# Building a nanobody interface on dephospho-CoA kinase, one swap at a time

The target is dephospho-CoA kinase from a member of the Bacteroidota, the enzyme that carries out the last step of coenzyme A synthesis. The binder is a nanobody, a single antibody domain with three loops (CDR1, CDR2 and CDR3) on a framework. Residues are numbered straight along each chain, not by an antibody scheme.

Target sequence: MMKVGITGGIGSGKSTVCRLFARLGVAVYDSDAGAKRLMTEDAELRRRITDRFGAEAYADGTLNRTYLAGRVFSEAQALADLNAIVHPAVRADFAAWAEQQEGDYVILESALLFDAGFDACVDRTVAVLAPEALRIERTCRRDGRTPGEVRLRIAAQTDDDTLSAKADYTLVNILESDLEPAVAELHRIFSHEAHEH

Starting binder sequence: QVQLQESGGGLVQAGGSLRLSCAASGSVFSDFDMGWYRQAPGKQRELVAVIRGDKTAYADSVKGRFTISRDNAKNTVYLQMDSLRPEDTAVYYCNAELSGWLEHEYWGQGTQVTVSS

Folding the sequences together gives this model.
């Protein structure tokens, strides 16, 4: 099964791009949703987290984010150790999920595609970009933060030039009507490459 | 127990300088987005500077006058404020934010900065 990773920064419209691929019949795995589900529902993952961080990592059967964030804040290795537990579980879950899918290729949707090393799980990568003004508008509408705050948070992320240099393909999300032909072209490319896989 | 502590506020004449510090005992700032917010009476809280890794960003109102920096060995974040103006008068808050699926943030209690004309 050929695998394609799709990433994008805050407000880029990564999920919009993934919906367009889904309309073409491509199965999409949301890595953030997968991580949250596994940490809640997977007994082995819960055991590994509890072994490293103690039983306080869970409260009433759900992840104790306050406790874990405090450990990350106070211990230099804690975030790395947590990621070393969670990221392999997400990779394995994605691989097993992909084996159950039909079609030419599947998508891994991840905001942290490169930062979490999930690009190693895929054959091709796509970065979704958008003009700063649109990213600010979309993020303010969703999160209720001020435009000034969102602008600074975007400015502190990996910039578009860096994402473009890392990804095999880029899509610029301004209008969905412009995006549809670009998604269709990538769909033809990936469908062709999947037959060579 | 995460406890952010700001210091370095005070009264200064317009055109003067102050250096704010934000520290937390036993903390590791390198994994967090560190920021300085300010809030003047009757106004919304405003993010004025942020640092993540080696990247910094500033609100237009302070760009060129304020500099955020951090010293990971001392677990301290600084805001150097130069060319201060009366409109910079506010309570300044240190913020530490962990993004991703943990999504968590910490706030200090704030330090008053007053710029007299």
């Amino acid at each position: 099964m050929m695998k394609v990773g799709i990433t994008g920064g805050i407000g880029s419209g990564k999920s919009t791009v993934c919906r367009l691929f889904a309309r073409l019949g491509v199965a999409v795995y949301d890595s953030d949703a997968g991580a949250k589900r596994l940490m809640t529902e997977d007994a082995e993952l819960r055991r590994r987290i509890t072994d490293r961080f103690g039983a306080e990592a869970y409260a009433d059967g759900t992840l104790n984010r306050t406790y874990l964030a405090g450990r990350v804040f106070s211990e230099a290795q804690a975030l790395a150790d947590l990621n070393a537990i969670v990221h392999p579980a997400v990779r394995a879950d994605f691989a097993a999920w992909a084996e159950q899918q039909e079609g030419d290729y599947v998508i891994l949707e991840s905001a942290l595609l490169f930062d979490a090393g999930f690009d190693a799980c895929v054959d091709r990568t796509v970065a979704v970009l958008a003009p700063e003004a649109l990213r600010i508008e979309r993020t303010c509408r969703r999160d209720g933060r001020t435009p000034g705050e969102v602008r600074l948070r975007i400015a502190a992320q990996t910039d578009d030039d860096t994402l473009s240099a890392k990804a095999d393909y880029t899509l610029v999300n301004i209008l969905e009507s412009d995006l549809e032909p670009a998604v269709a072209e990538l769909h033809r490319i990936f469908s062709h490459e999947a037959h060579e896989h | 127990q995460v406890q952010l502590q700001e210091s370095g506020g005070g009264l200064v004449q317009a055109g003067g300088s102050l250096r704010l510090s934000c520290a937390a005992s036993g903390s590791v700032f390198s994994d967090f987005d560190m920021g300085w917010y300010r809030q003047a009476p009757g106004k919304q809280r405003e993010l004025v500077a942020v640092i993540r890794g080696d990247k910094t960003a500033y609100a237009d109102s302070v760009k060129g006058r304020f500099t955020i920096s951090r010293d990971n060995a001392k677990n301290t974040v600084y805001l150097q404020m130069d060319s201060l103006r009366p409109e910079d008068t506010a309570v300044y808050y240190c913020n530490a934010e962990l993004s991703g699926w943990l999504e968590h943030e910490y706030w200090g209690q704030g330090t008053q900065v007053t710029v007299s004309s």

Every structure here is a computer model, and every outcome is a model's estimate of binding, not a laboratory measurement.

## The site

The nanobody sits across several target helices and nearby loops. In the starting model, three areas matter.

The first is target F73, which is touched by binder framework residues V2, L4 and A24, by CDR1, and by Y106 in CDR3. The second is a greasy patch including target M39, L68, L82 and V86, covered by binder W101 and L102 in CDR3. The third is a positively charged stretch around target R151 and R153, next to L152 and A156. Here binder D60 and E97 form salt bridges, while CDR2 supplies mostly nonpolar contacts.

Each step below changes the parent, the best design so far. A swap is carried forward only if its design is predicted to beat the parent.

## Step 1: W101Y

Predicted effect of W101Y on target engagement: improved relative to the parent. The new design becomes the parent.

Binder position 101 is in CDR3. W101 packs on target M39, L82 and V86, and its backbone hydrogen-bonds to R65. Y101 keeps all three packing contacts and trades the R65 bond for one to N83. A likely reason is size: tyrosine is smaller than tryptophan, yet still covers the greasy patch.

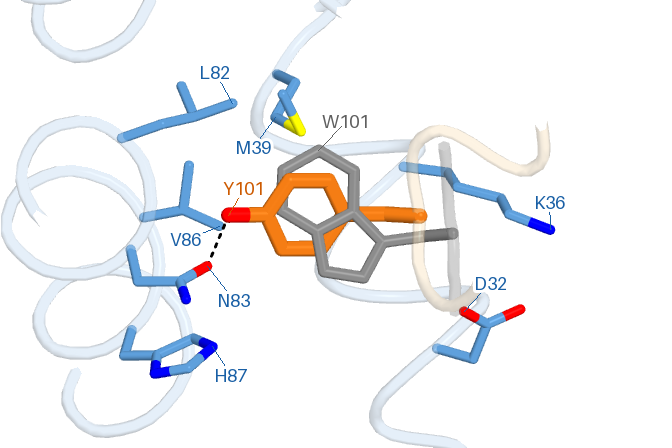
W101Y in close-up, with the old side chain in gray, the new one in orange and target residues, including M39, L82, N83 and V86, in blue. Here and below, any dashes link polar atoms that lie close in one sampled model; the text counts only contacts that most of the models share.

## Step 2: E105S

The predicted outcome of E105S is no real change in binding to the target, so the parent stays.

E105 lies late in CDR3 and has no steady contact with the target; neither does S105. The swap removes a negative charge, but at a position that doesn't engage the target, which probably explains the small effect. Elsewhere, binder L47 gains packing on R153, and E97 now sits near the like-charged E149.

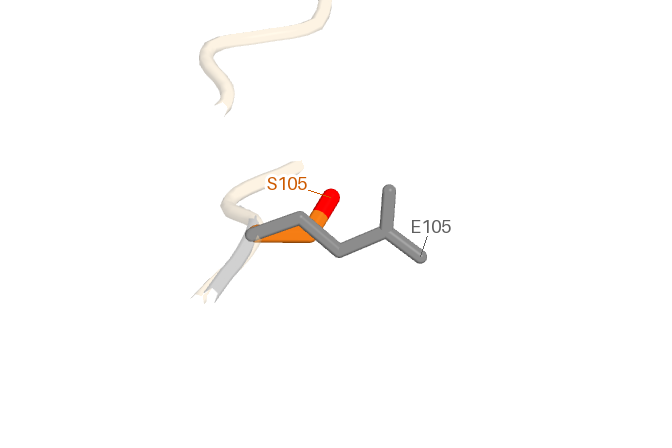
E105S in close-up, with no target residue near enough to be drawn.

## Step 3: F32M, A57F, Y101L and Y106D

Introduce F32M, A57F, Y101L and Y106D together and what you get is a large predicted decline in binding. The parent stays.

In CDR1, F32 packs on target V72 and F73; M32 keeps only F73. In CDR2, A57 packs on L152, but F57 finds no steady contact. In CDR3, L101 still covers M39, L82 and V86 and adds N83 to its packing, though the hydrogen bond to N83 goes. Y106 packs on F73 and bonds to the backbone of G70; D106 loses the bond and nearly all the packing. Binder L4, A24 and S27 also let go of F73. The shared theme is a weaker hold on F73, though four swaps at once can't be told apart.

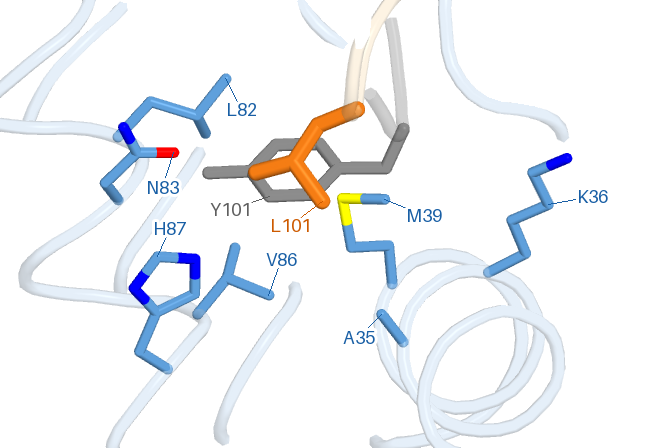
Y101L in close-up, with target residues including M39, L82, N83 and V86.

## Step 4: K55R

Predicted effect of K55R on target engagement: comparable to the parent, which is kept.

K55 is in CDR2. It packs on target A156 and Q157 and hydrogen-bonds to the backbone of Q157. R55 keeps the packing but not the bond. Both side chains are long and positively charged, which may be why so little changes.

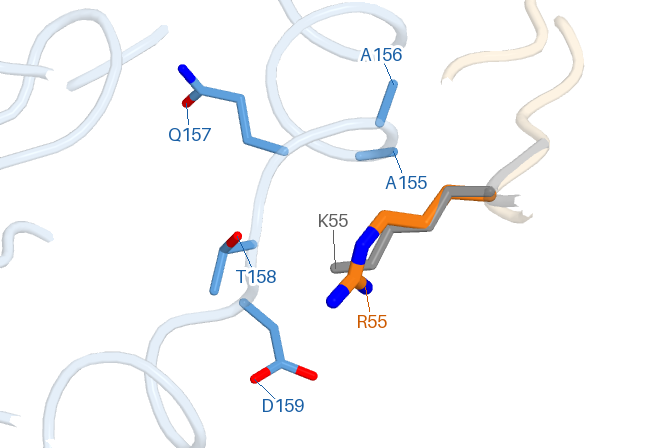
K55R in close-up, with target residues A155, A156, Q157, T158 and D159.

## Step 5: R52W

The predicted outcome of R52W is a loss of binding to the target, and the parent stays.

R52, also in CDR2, packs on target A156. Seen alone, W52 does more: it packs on A155 and A156 and hydrogen-bonds to the backbone of A156. Its neighbors do less. V28 loses F73, V50 loses L152, and K55 loses its bond to Q157. Perhaps the bulky tryptophan gains its own contacts at the expense of those around it.

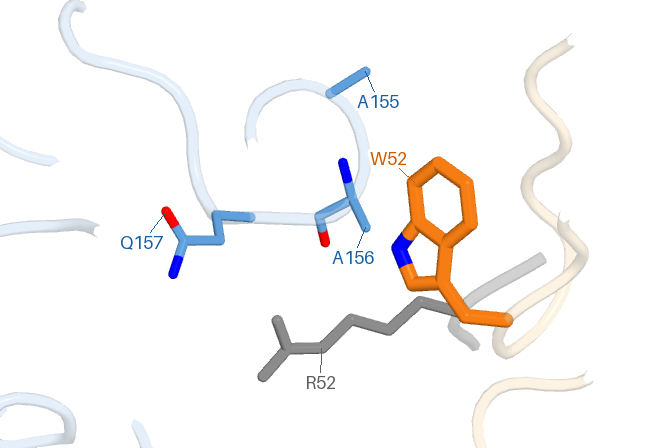
R52W in close-up, with target residues A155, A156 and Q157.

## Step 6: F29Y, A57W, A59V and Y101W

Introduce F29Y, A57W, A59V and Y101W together and what you get is a predicted decline in binding. The parent stays.

In CDR1, F29 packs on F73, while Y29 has no steady contact. In CDR2, W57 reaches G148 and R151 as well as L152, but V59 loses even the faint touch A59 had on L152. In CDR3, W101 keeps its packing and exchanges the N83 bond for a backbone bond to R65. L4 and S27 stop packing on F73, and V28 loses its backbone bonding there.

Y101W exactly reverses step 1, so it probably accounts for part of the loss. The shares of the other three are unknown.

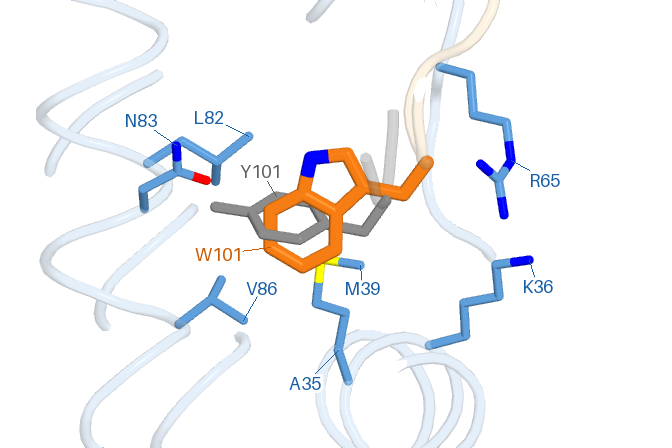
Y101W in close-up, with target residues including M39, R65, L82, N83 and V86.

## Step 7: S27N

Predicted effect of S27N on target engagement: comparable to the parent, which stays.

S27, in CDR1, packs on F73; N27 packs on A76 instead. Both side chains are small and polar, so one modest contact seems to replace another.

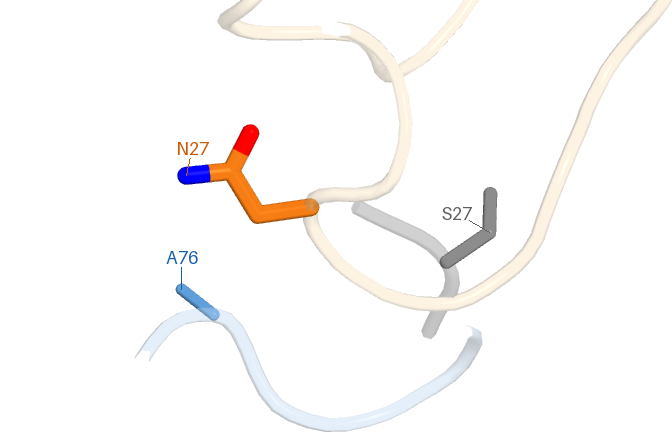
S27N in close-up, with the old binder laid onto the new pose and target residue A76 shown.

## Step 8: Y101L

The predicted outcome of Y101L is no real change in binding to the target. The parent stays.

This is one of the step 3 swaps, now alone. L101 packs on M39, L82 and V86 just as Y101 does, and its backbone bonds to R65 in place of the side-chain bond to N83. Leucine can't make that side-chain bond, so the bond seems dispensable so long as the greasy packing holds. The large loss in step 3 therefore probably lies with its other swaps, or with the combination.

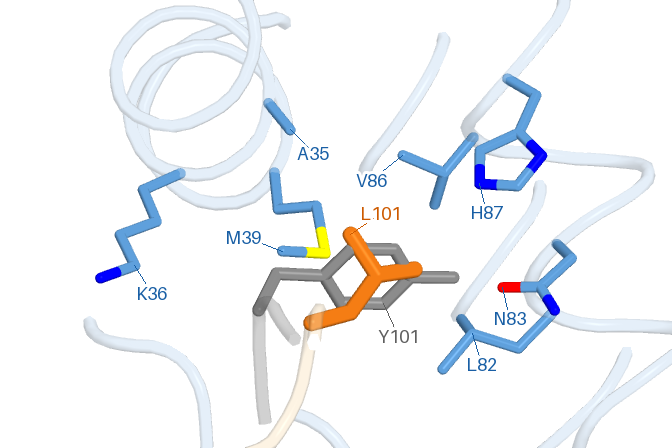
Y101L in close-up, with target residues including M39, L82, N83 and V86.

## Step 9: V28F, K55R, E103Q and H104D

Introduce V28F, K55R, E103Q and H104D together and what you get is a predicted decline in binding, so the parent stays.

In CDR1, V28 packs on F73, E75 and A76 and shares backbone bonding with F73; F28 keeps only the F73 packing. R55 holds on to A156 and Q157, including the backbone bond. In CDR3, Q103 gains a backbone bond to R65, while D104 keeps A69 but loses T66. K55R was neutral alone, so suspicion falls on the others, perhaps the contacts lost at 28. Nothing here isolates them.

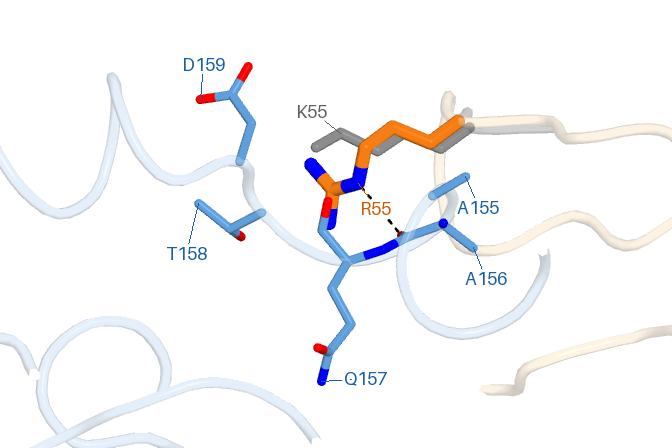
K55R in close-up, with target residues A155, A156, Q157, T158 and D159.

## Step 10: R52W, K55M, Y101W and L102D

Predicted effect of R52W, K55M, Y101W and L102D together on target engagement: far below the parent, which stays.

The model can't place this variant reliably, so its new contacts can't be read. In the parent, R52 and K55 lie against the A156 region, and Y101 and L102 cover the greasy patch, with L102 on R65, L68 and L82. R52W was unfavorable alone, and Y101W undoes step 1. L102D also puts a charge where a greasy side chain packs, a plausible further cost, though untested alone.

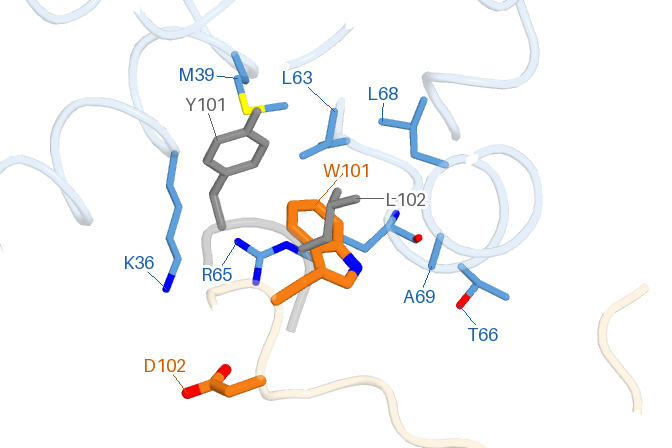
Y101W and L102D in close-up, with the variant laid onto the earlier design's pose and target residues including M39, R65, L68 and A69.

## Step 11: F32E, A96N, Y101W and Y106F

The predicted outcome of F32E, A96N, Y101W and Y106F together is a loss of binding to the target. The parent stays.

F32 gives up V72 and F73, and E32 only brushes L79. N96, in CDR3, gains packing on F73. W101 spreads onto A35 and K36 as well as its usual partners. F106 packs on A69, G70 and F73, but without a hydroxyl it can't keep the bond to G70's backbone. Binder D33 gains a salt bridge with R153. Y101W again reverses a favorable swap, and a charged residue at 32 seems a poor match for greasy surroundings, but the shares stay unresolved.

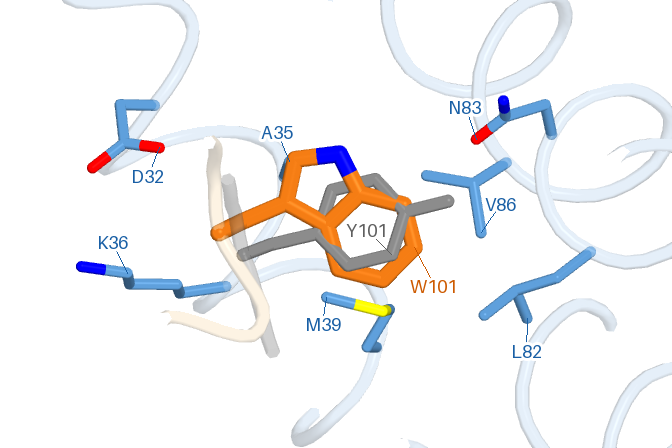
Y101W in close-up, with target residues including A35, K36, M39, L82 and V86.

## Step 12: F32Y, D33E, M34T and K55R

Introduce F32Y, D33E, M34T and K55R together and what you get is a predicted improvement in binding. All four are carried forward in the new parent.

The first three are in CDR1. Y32 still packs on F73 but gives up V72. D33 has no steady contact, whereas the longer E33 forms a salt bridge with R153, an attractive pairing of opposite charges. Neither M34 nor T34 touches the target steadily. R55 keeps its packing and loses the bond to Q157. Around F73, Q3 arrives as V2 and S27 leave. K55R was neutral alone, so the gain probably comes from the CDR1 swaps or the combination; E33 is a candidate, not a proven cause.

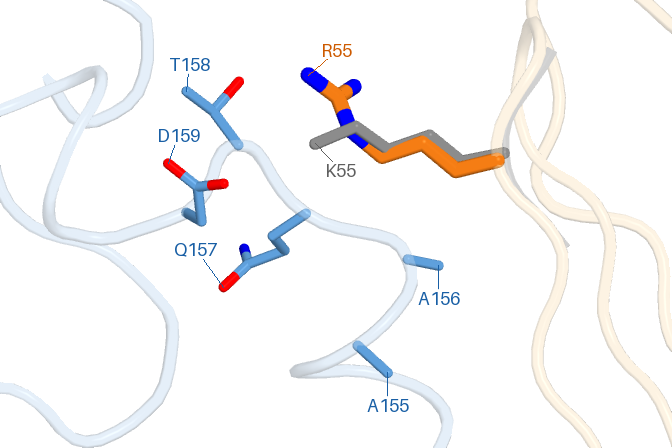
K55R in close-up, with target residues A155, A156, Q157, T158 and D159.

## Step 13: E103P

Predicted effect of E103P on target engagement: comparable to the parent, which stays.

E103, in CDR3, forms a salt bridge with K36 in the new parent. The uncharged P103 can't, and only grazes K36 and R65. V28 also loses F73, while Y106 gains a bond to the backbone of A69. The salt bridge appears to add little here.

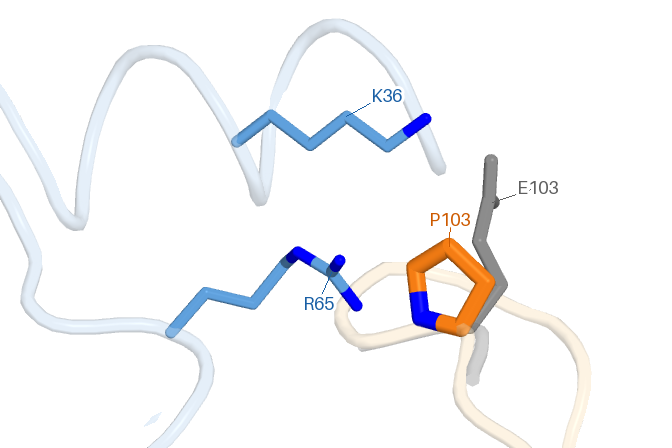
E103P in close-up, with target residues K36 and R65.

## Step 14: E105S

The predicted outcome of E105S is no real change in binding to the target, and the parent stays.

The step 2 swap returns on the newer parent. Again neither side chain has a steady contact, which fits the result. V2, S27 and V28 regain contacts with F73 while Q3 loses its own.

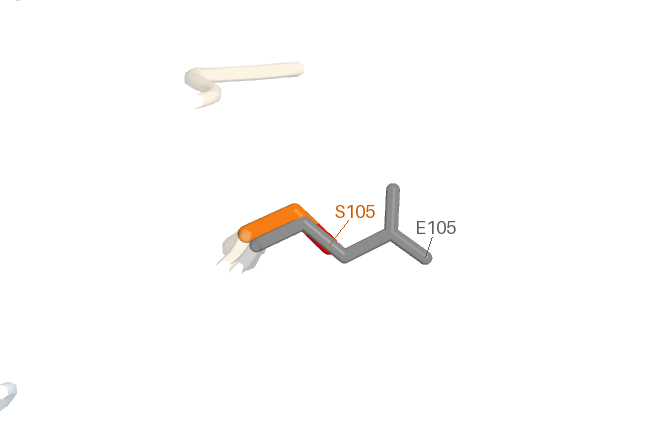
E105S in close-up on the newer parent, with no target residue near enough to be drawn.

## Step 15: G26M, Y58W, A59E and Y106E

Introduce G26M, Y58W, A59E and Y106E together and what you get is a predicted decline in binding. The parent stays.

M26, in CDR1, packs on S74, E75 and A76, where G26 barely reached the target. In CDR2, W58 and E59 offer only glancing contact with L152. In CDR3, E106 still packs on F73 but loses the bond to G70's backbone. A24 leaves F73, and L102 exchanges R65 for A69. Replacing an aromatic ring with a charge at 106 may hurt, but no single swap can be blamed.

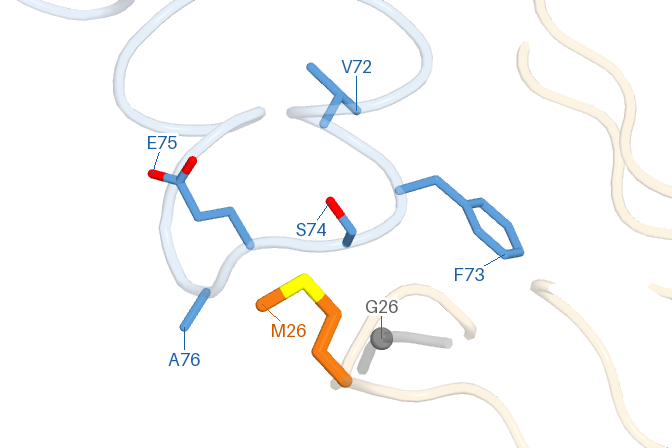
G26M in close-up, with target residues V72, F73, S74, E75 and A76.

## Step 16: Y106W

Predicted effect of Y106W on target engagement: comparable to the parent, which stays.

W106 loses the bond to G70's backbone but packs on A69 as well as F73. G26 and S27 gain hydrogen bonds with A76 and F73, while V28's packing on F73 and E103's salt bridge with K36 disappear. Another large aromatic side chain seems able to do tyrosine's job.

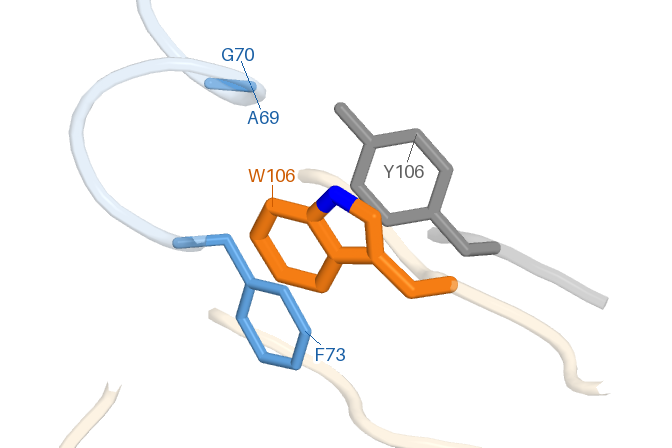
Y106W in close-up, with target residues A69, G70 and F73.

## Step 17: L98R

The predicted outcome of L98R is no real change in binding to the target, and the parent stays.

L98, in CDR3, packs on L79, and so does R98, presumably through the greasy part of its long side chain. R55 also gains a salt bridge with D159, and Y106 a bond to A69's backbone, yet neither lifts the prediction.

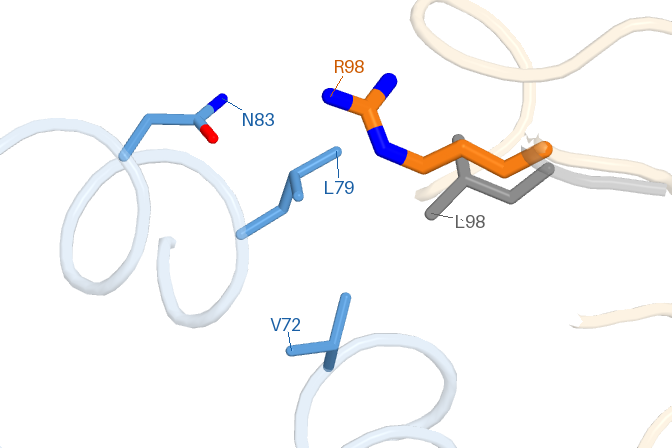
L98R in close-up, with target residues V72, L79 and N83.

## The best design

The overall best is the design from step 12, which carries W101Y, F32Y, D33E, M34T and K55R. It is predicted to bind far better than the start.

Final binder sequence: QVQLQESGGGLVQAGGSLRLSCAASGSVFSDYETGWYRQAPGKQRELVAVIRGDRTAYADSVKGRFTISRDNAKNTVYLQMDSLRPEDTAVYYCNAELSGYLEHEYWGQGTQVTVSS

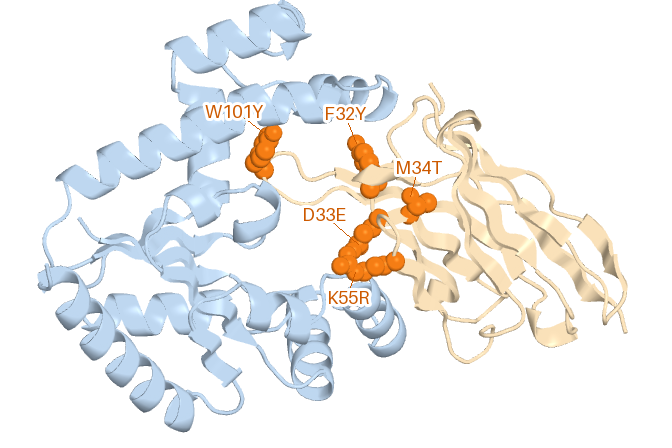
The whole final complex, with the target in pale blue, the binder in pale orange and the side chains that differ from the start as orange spheres.

## What this target wants from a binder

The predictions favor a greasy, moderately sized side chain at binder position 101, over target M39, L82 and V86. Tyrosine and leucine score alike, and tryptophan does worse. Next door, L102 covers R65 and L68; the one charged replacement came in a badly failing group, so keeping it greasy is sensible but unproven.

Around target F73, the predictions favor aromatic side chains at 32 and 106. Phenylalanine and tyrosine both appear at 32 in good designs, and tyrosine and tryptophan are equivalent at 106. Acidic replacements at either position appear only in losing groups, as does Y106F, so their individual costs are uncertain.

Near target R151 and R153, negative charge looks useful: D60, E97 and E33 all form salt bridges in the final model. E33 arrived with other swaps, and the other two were never varied.

In CDR2, position 55 accepts either lysine or arginine, while tryptophan at 52 is best avoided. Positions 27, 98, 103 and 105 tolerated the single swaps tried, leaving room for other design goals. Above all, judge a swap by the whole interface: W52 gained contacts of its own and still lowered the prediction.